Nanobody design against a Vibrio DUF3293 domain-containing protein

Target, the DUF3293 domain-containing protein from Vibrio: MRKYQINDWLWQAYASTHFVFSLPFPSPEFSIITAWNPQSCRLSYRENRANNEQLCQQFNSYPWAPVLAGDAAFEWVEESFAVAICLELALNLGRKFEQNAIFYVQNETVFLHSCIDSRCDELGVLSERIYVSG

Starting nanobody, numbered sequentially along the chain: EVQLVESGGGLVQPGGSLRLSCAASGRTSSLLYMGWFRQAPGQEREFVALIMLLGGTTDYSDSAKGRFTISRDNAKNTVYLQMNSLKPEDTGVYFCAAQKGLGWKWDYWGQGTQVTVSS

This is the structural model for those sequences.
């Protein structure tokens, strides 16, 4: 599991991620990261919340806000954070918390970055990936 | 504001079943999660089950898995907890709770309904 490629179906699942923000995040550049379900292994809500509390402690000096990240139908959802940190630091945190990938937003464009190798895909405009309930 | 009202508690023998209901009223469109917690005498309140109101994703405590089922009536702003194979250690006050928006707080709580499992 240490040096493997993310299989294509899992990568495509990440690539279809949609988000719910309470308010627009005020930075033109930020990362979306989570400590939910490390190694893509489902944990209990309480375990995932504890993992995210540990991740959030790493944000001390940087602006951040909670974000929900899920599939297009929001049938699968992970509690995540938007945080104004650079890509390199976001990848380091993603690896530390055993995540396969993170998102990076730059000037309203969303990028999917692998934590395992150099794979990166441009996903398009953030506003087209906002989940609308109802 | 959101108000949560539980019902369905009672006295039941070990091995029996109960179905709890939680009706939400007020500004319920802002709610993201609803769930159940319980508190036995002399114990801290503990998580039992939750359901995400978008899409219906569920999760359970270890003690609830396999015996309890959380569900939602899409039309009625009501969440249910079906409790089967009840044991004396399930005795306690069961609270409905809800999370508003993003943030890891259970913002709203009901007054609770008593469940007693005793022979």
């Amino acid at each position: 599991m240490r040096k493997y490629q993310i299989n294509d179906w899992l990568w495509q699942a990440y690539a279809s991620t949609h988000f719910v923000f309470s308010l627009p995040f005020p930075s033109p550049e930020f990362s979306i990261i989570t400590a939910w379900n490390p190694q893509s292994c489902r944990l209990s809500y309480r375990e995932n919340r504890a993992n995210n509390e540990q991740l959030c402690q790493q944000f001390n000096s940087y602006p951040w806000a909670p974000v929900l990240a899920g599939d297009a139908a929001f049938e699968w959802v992970e509690e995540s954070f938007a945080v104004a940190i650079c890509l390199e630091l976001a990848l380091n945190l993603g690896r530390k918390f055993e995540q396969n990938a993170i998102f990076y937003v730059q000037n309203e464009t969303v990028f999917l970055h692998s934590c395992i190798d150099s794979r990166c895909d441009e996903l398009g405009v953030l506003s087209e990936r906002i989940y609308v309930s109802g | 504001e959101v108000q949560l009202v539980e019902s369905g508690g009672g006295l039941v023998q070990p091995g029996g079943s109960l179905r709890l209901s939680c009706a939400a009223s007020g500004r319920t469109s802002s709610l993201l999660y609803m769930g159940w917690f319980r508190q036995a005498p002399g114990q801290e309140r503990e998580f039992v089950a939750l359901i995400m109101l978008l899409g219906g994703t569920t999760d359970y405590s270890d003690s609830a898995k396999g015996r309890f089922t959380i569900s939602r009536d899409n039309a009625k702003n009501t969440v249910y907890l079906q409790m089967n194979s009840l044991k004396p250690e399930d005795t306690g006050v069961y609270f409905c709770a809800a999370q508003k928006g993003l943030g890891w707080k259970w913002d709203y709580w009901g007054q609770g309904t008593q469940v007693t499992v005793s022979s």

All structures and binding effects here are computed predictions that experiments would have to confirm.

Step 1. L32R/Y33N/M52F changed two CDR1 residues and one in CDR2 of the starting design, the first baseline. Leu32 and Tyr33 had grazed the target's Leu68 and Glu79, respectively, and Met52 had rested against its Val77. The variant ranked lower, and no reliable binding position emerged. A charge near Leu68 or a rigid ring against Val77 may have fitted poorly, but the three edits could not be separated.

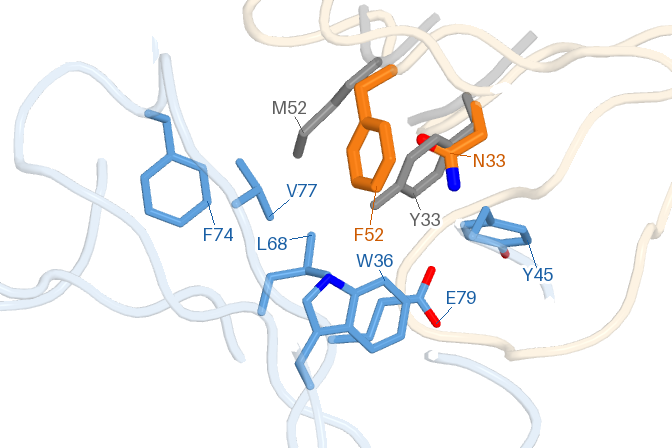
M52F and Y33N near target Tyr45, Val77 and Glu79, with old side chains in gray, new ones in orange and target residues in blue. The close-ups each come from a single predicted structure, whose polar contacts are dashed; the description keeps to bonds found in a majority of the models.

Step 2. In Y33F/T57W/G103L, Tyr33 had lightly touched target Glu79, Thr57 in CDR2 had brushed target Arg42, and Gly103 in CDR3 had no lasting contact. This combination ranked below the baseline. Its placement on the target was uncertain, so no contacts could show whether the lost hydroxyls or the added bulk were responsible.

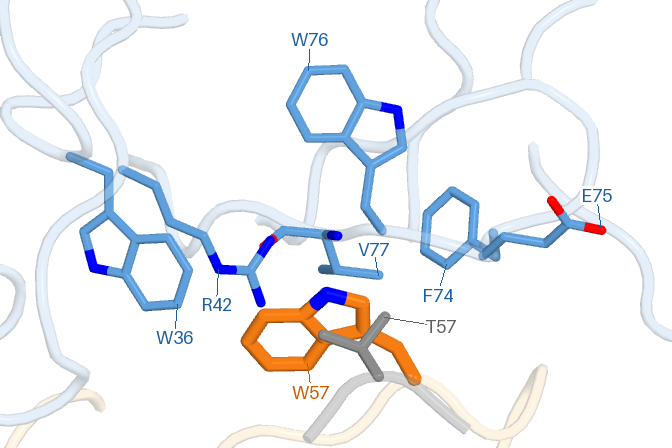
T57W near target Trp36, Arg42 and Phe74.

Step 3. L102F enlarged a CDR3 residue that lay against the target strand formed by Pro66, Val67 and Leu68. The ranking was about unchanged, and Leu102 stayed. The phenylalanine met the same three residues, suggesting that this nonpolar patch accepted either side chain and gained little from a ring.

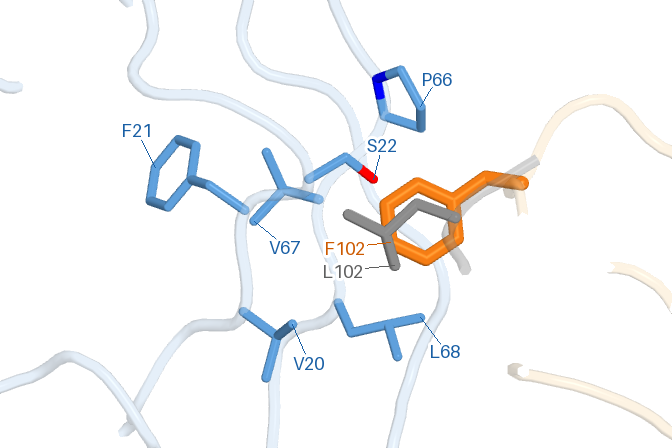
L102F beside target Pro66, Val67 and Leu68.

Step 4. G103Y added a side chain at a CDR3 position that had made no steady contact. It ranked higher and became the baseline. Tyr103 settled against target Pro66. Aromatic rings pair well with proline, and that added contact plausibly explained the gain.

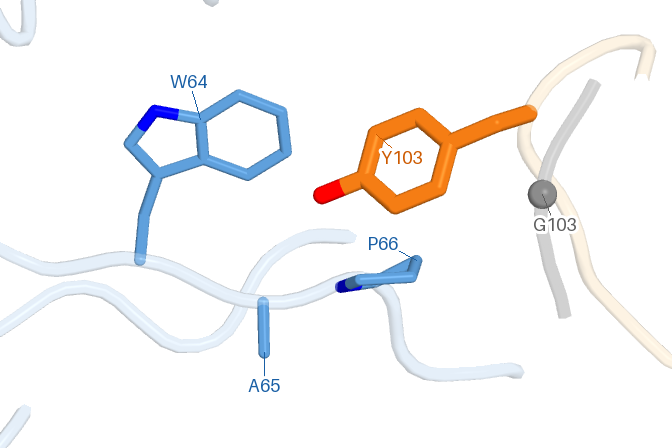
G103Y with target Trp64, Ala65 and Pro66.

Step 5. G55Y/D59S altered CDR2, where Gly55 had formed a backbone-to-backbone hydrogen bond with target Phe74 and Asp59 had leaned on target Tyr45. The pair ranked far lower and could not be docked with confidence. Tyrosine may have crowded the close backbone approach, though shortening and neutralizing residue 59 could also have contributed.

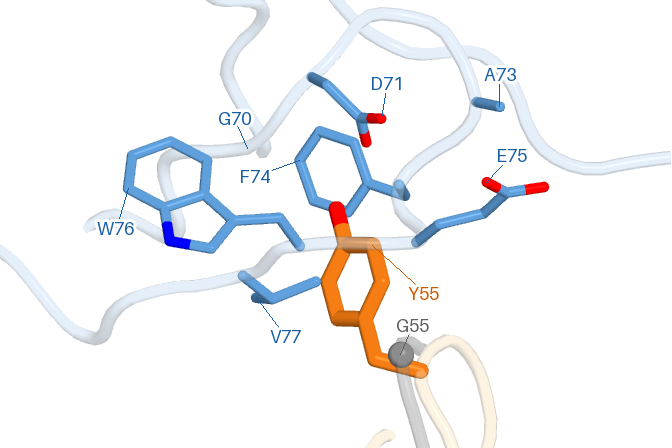
G55Y near target Phe74, Glu75 and Val77, with the variant overlaid on the earlier design's pose.

Step 6. Y33F removed only the hydroxyl of Tyr33, which in the current baseline lay against target Tyr45 and hydrogen-bonded to target Glu79. The design fell far lower in rank, with no dependable binding position. The likely reason was that a large ring beside the glutamate's carboxylate needed a polar group to bond with it.

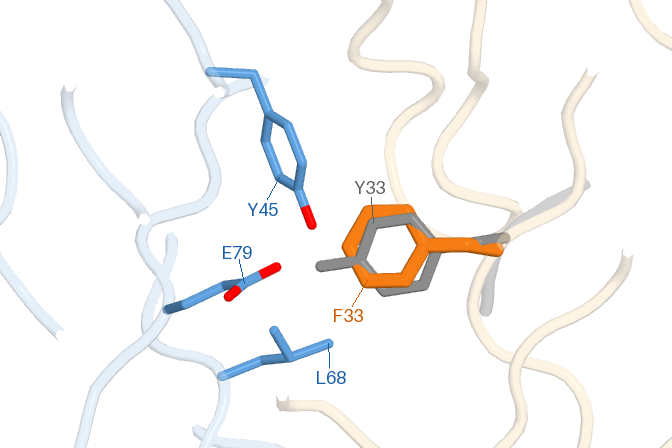
Y33F among target Tyr45, Leu68 and Glu79.

Step 7. W104F trimmed the CDR3 ring that rested against Arg49 on a target helix. This edit ranked lower. Phe104 still met Arg49, and the binder's Asp59 gained a hydrogen bond to the backbone of target Tyr45. The contacts did not explain the drop, although in this setting the smaller ring may have covered the arginine less well.

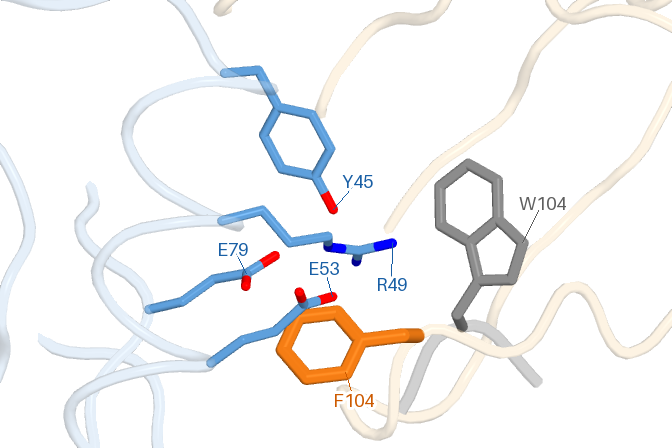
W104F near target Tyr45, Arg49 and Glu53.

Step 8. L50F/L54I reshaped two CDR2 leucines. Leu50 had contacted target Tyr45, and Leu54 had nestled against target Phe74 and Tyr131. The result ranked far below the baseline and had no trustworthy pose. Both replacements were hydrophobic, so shape was the likelier problem, whether the larger ring at 50 or the branching next to the backbone at 54.

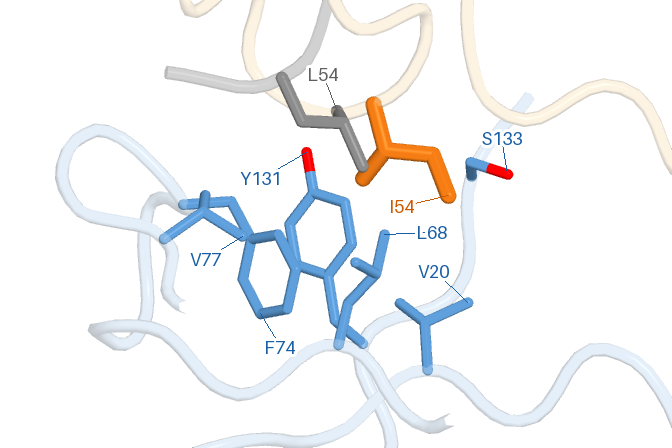
L54I among target Leu68, Phe74 and Tyr131.

Step 9. Y33F/Y103R replaced two tyrosines. Tyr33 had touched target Tyr45 and bonded to Glu79, while Tyr103 had covered target Pro66. The variant ranked far lower, and its position on the target was unresolved. Y33F alone had done as much in step 6, so little could be learned about arginine at 103.

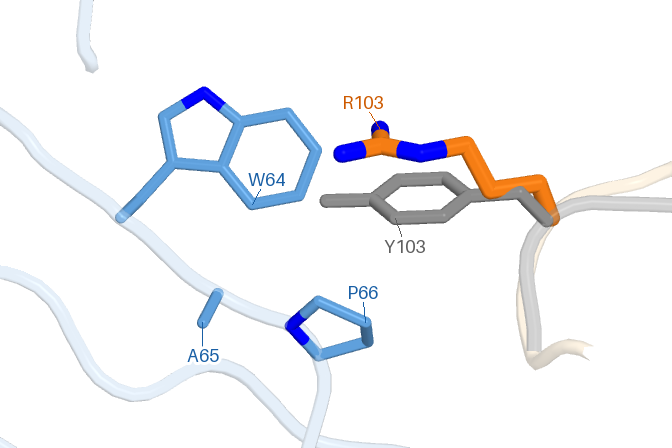
Y103R with target Trp64, Ala65 and Pro66.

Step 10. G101I placed a branched side chain in CDR3, where the glycine had just reached target Ser22. It ranked about level with the baseline and was not kept. Ile101 found no steady partner, and the binder shifted. Its Trp104 gained contact with target Phe81, but Tyr103 left Pro66 and Asp62 lost a salt bridge to target Arg46. The binder's Lys65 also moved away from that arginine's like charge. These gains and losses may have cancelled.

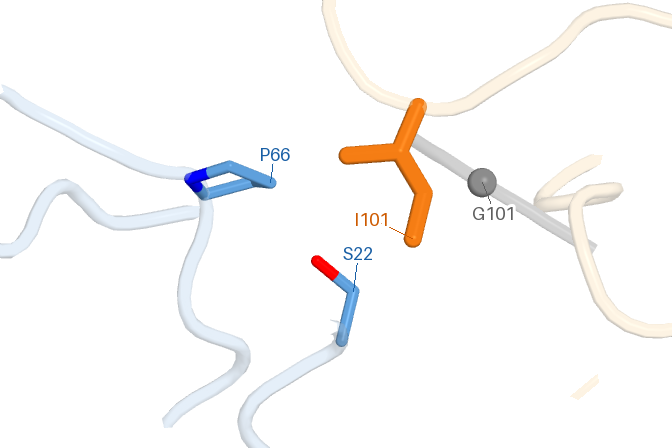
G101I near target Ser22 and Pro66.

Step 11. Y33P/Q99E/W104F combined one CDR1 edit with two in CDR3. Tyr33 had engaged target Tyr45 and Glu79, Gln99 had no stable contact, and Trp104 had lain against target Arg49. The design ranked far higher and became the baseline. Glu99 formed a salt bridge with Arg49, and Phe104 lay along the target helix at Arg49, Asn52, Glu53 and Cys56. Pro33 only skimmed Tyr45, Arg49 and Glu79. The binder's Leu31 gained target Val20, Phe21 and Pro66, while the Gly55 backbone bond was lost and Asp62 and Lys65 parted from Arg46. Charge pairing and broader helix coverage probably helped, perhaps with the smaller residue 33 making room. Since W104F alone had ranked lower, the gain was credited only to the combination.

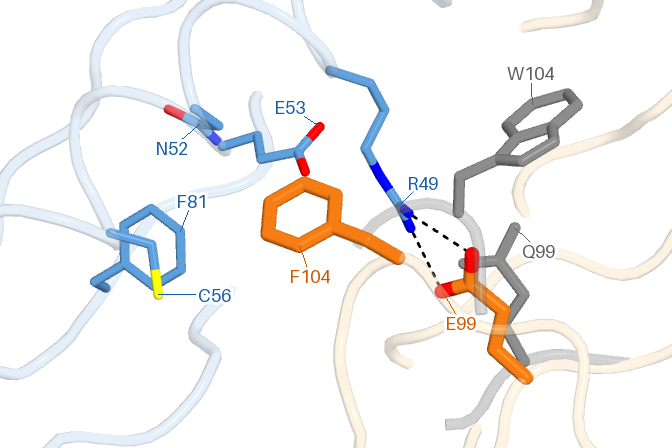
W104F and Q99E beside target Arg49, Asn52, Glu53 and Cys56, with the old binder overlaid on the new pose.

Step 12. L32F/G101I changed Leu32, which had grazed target Arg49, and Gly101, which now had no regular contact. Together they ranked higher, and both were carried forward. Phe32 had no steady partner, but Ile101 fitted against target Pro66, Leu68 and Glu79. The binder's Leu102 added target Asn52, Ser80 and Phe81, while Leu31 gave up Phe21 and Pro66, and Tyr103 left Arg49. Fuller coverage of the target's strands was a plausible cause. G101I had been neutral in step 10, so any benefit from it appeared to depend on Phe32 or the step 11 edits.

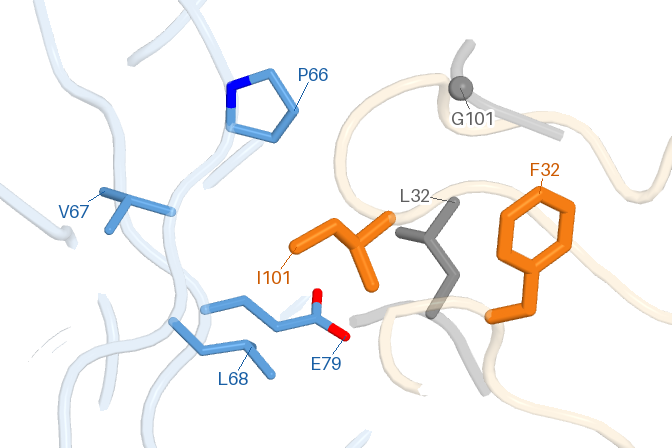
G101I and L32F, drawn with target Pro66, Leu68 and Glu79, with the old binder overlaid on the new pose.

Step 13. P33Y/M52N/E99Q restored two original residues and made position 52 polar. Pro33 had brushed target Tyr45 and Glu79, Met52 had sat among target Trp36, Tyr45 and Val77, and Glu99 had paired with target Arg49. The variant ranked far lower. The binder shifted, and Asn52 and Gln99 made only glancing contacts. Its Leu31 lost target Ser22 and Leu68, and framework Phe47 lost target Arg46. Tyr33 and Gly55 regained their hydrogen bonds and Phe32 reached target Leu68 and Val77, but these apparently could not offset losses that included the salt bridge and the methionine's hydrophobic contacts.

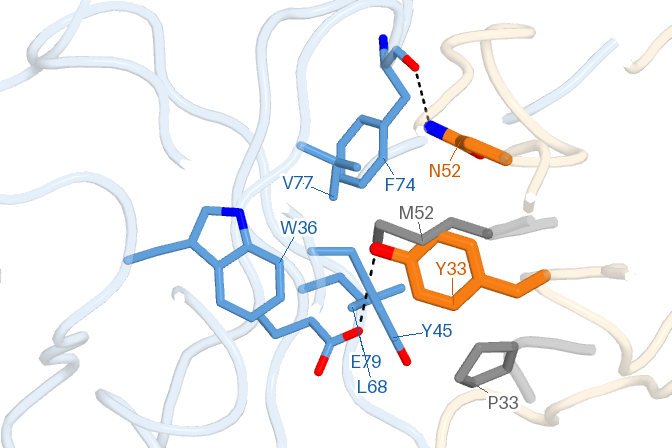
M52N and P33Y among target Trp36, Tyr45, Val77 and Glu79.

Step 14. G55L changed only the CDR2 glycine, which had been skimming target Phe74, Glu75 and Val77. It ranked far below the baseline, and no credible pose was found. The site may have lacked room for a side chain, or the loop may have needed a backbone shape that glycine adopts most easily.

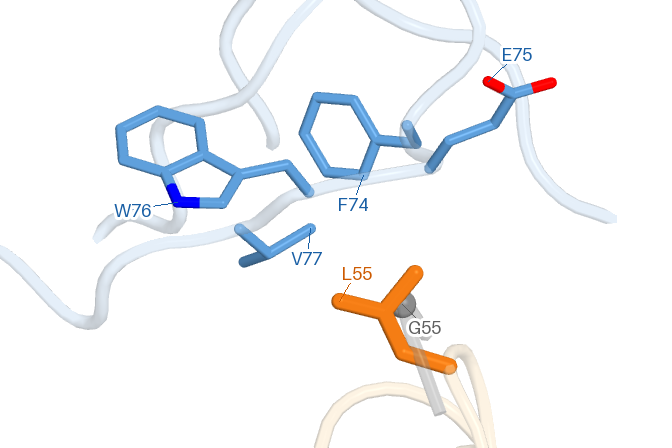
G55L beside target Phe74, Glu75 and Val77.

Step 15. L50K swapped the leucine lying against target Tyr45 for a lysine. The rank dropped far lower, and the binder could not be placed reliably. The edit probably put a positive charge in a nonpolar contact, unfavorably near the target's Arg46 and Arg49.

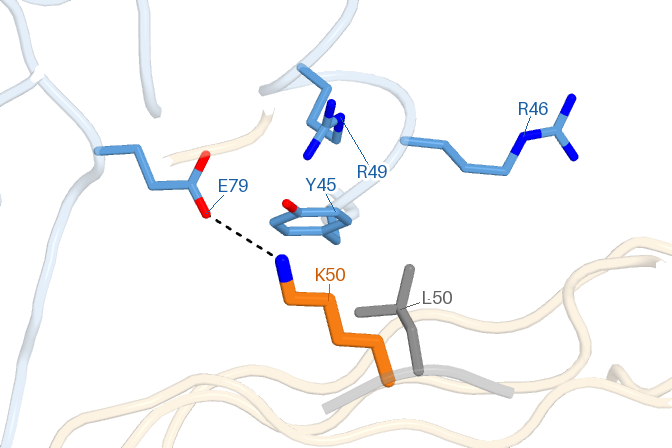
L50K near target Tyr45, Arg46 and Arg49.

Step 16. G55A/F104L edited both CDR2 and CDR3. Gly55 had lightly touched target Phe74, Glu75 and Val77. Phe104 had spanned target Arg49, Asn52, Glu53 and Cys56, with a backbone hydrogen bond to Arg49. This pair ranked far lower. Ala55 contacted Val77, but Leu104 retained only Glu53 and Cys56. The binder's Tyr103 took over the bond to Arg49 and reached target Glu79, while Ile101 lost all three of its partners. Poorer CDR3 packing was a likely contributor, though loss of the glycine could also have mattered.

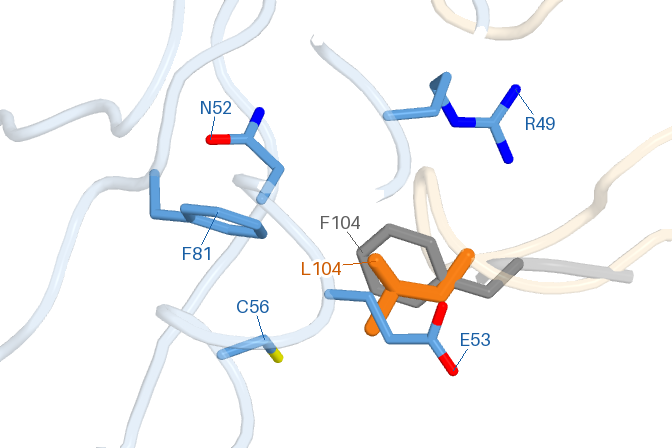
F104L beside target Arg49, Asn52, Glu53 and Cys56.

Step 17. Y103N/D107T replaced two CDR3 residues, neither of which had a lasting target contact in this baseline. The variant ranked higher and took over as the baseline. Asn103 and Thr107 made no steady contacts either, so the interface did not explain the gain. An indirect effect on loop shape or charge was possible.

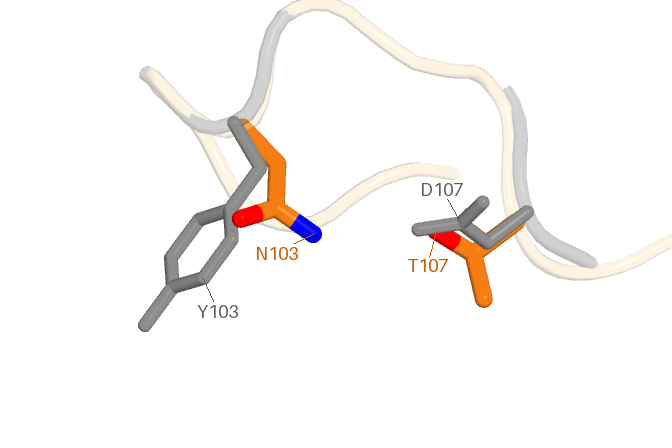
Y103N and D107T, with no target residue close enough to be drawn.

Step 18. G55N put a small polar side chain where the glycine had grazed target Phe74, Glu75 and Val77. It ranked far lower and was dropped. Asn55 hydrogen-bonded to the backbone of Glu75, but the binder shifted. Its Leu31 lost target Ser22 and Leu68, and Met52 lost Trp36. Leu102 reached target Val20, and Glu99 bonded to target Tyr45 but came near the like charge of Glu79. Accommodating a side chain at 55 seemed to cost more than the new bonds returned.

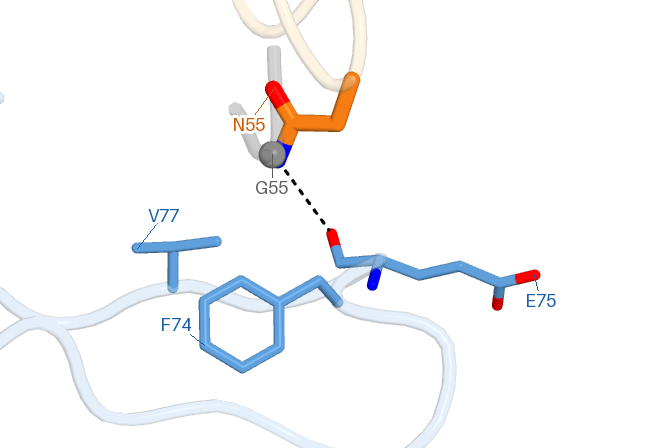
G55N beside target Phe74, Glu75 and Val77.

The best design came from step 17 and carried L32F/Y33P/Q99E/G101I/G103N/W104F/D107T. It ranked far higher than the starting nanobody and had a confidently predicted interface.

Final nanobody: EVQLVESGGGLVQPGGSLRLSCAASGRTSSLFPMGWFRQAPGQEREFVALIMLLGGTTDYSDSAKGRFTISRDNAKNTVYLQMNSLKPEDTGVYFCAAEKILNFKWTYWGQGTQVTVSS

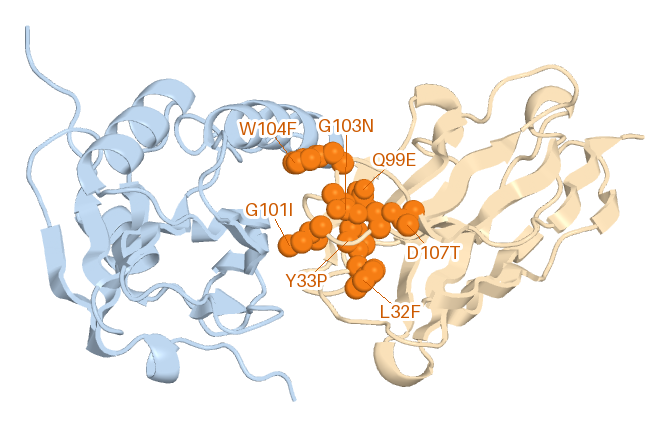
The final complex, with the target in pale blue, the binder in pale orange and side chains that differ from the start as orange spheres.

Against this target, the predictions favored acidic and nonpolar side chains along the helix running from Tyr45 to Cys56. The binder's Asp59 and Glu99 formed salt bridges with target Arg46 and Arg49, respectively. Phe47 and the backbone of Tyr60 also engaged Arg46, while Leu50, Met52 and Thr57 surrounded target Tyr45. A phenylalanine at 104 covered the helix from Arg49 to Cys56, and was favored in the company of Pro33 and Glu99.

On the target's strands and neighboring loops, the predictions favored hydrophobic side chains. The binder's Ile101 and Leu102 together covered target Pro66, Leu68, Trp64 and Phe81. Leu31 met Ser22 and Leu68, Met52 reached Trp36 and Val77, and Leu54 sat against Leu68, Phe74 and Tyr131. Position 103 needed no target contact in the final arrangement.

The clearest things to avoid were a positive charge at binder position 50, a phenylalanine at 33 facing target Glu79, and a side chain at 55, where every design that replaced the glycine ranked far lower.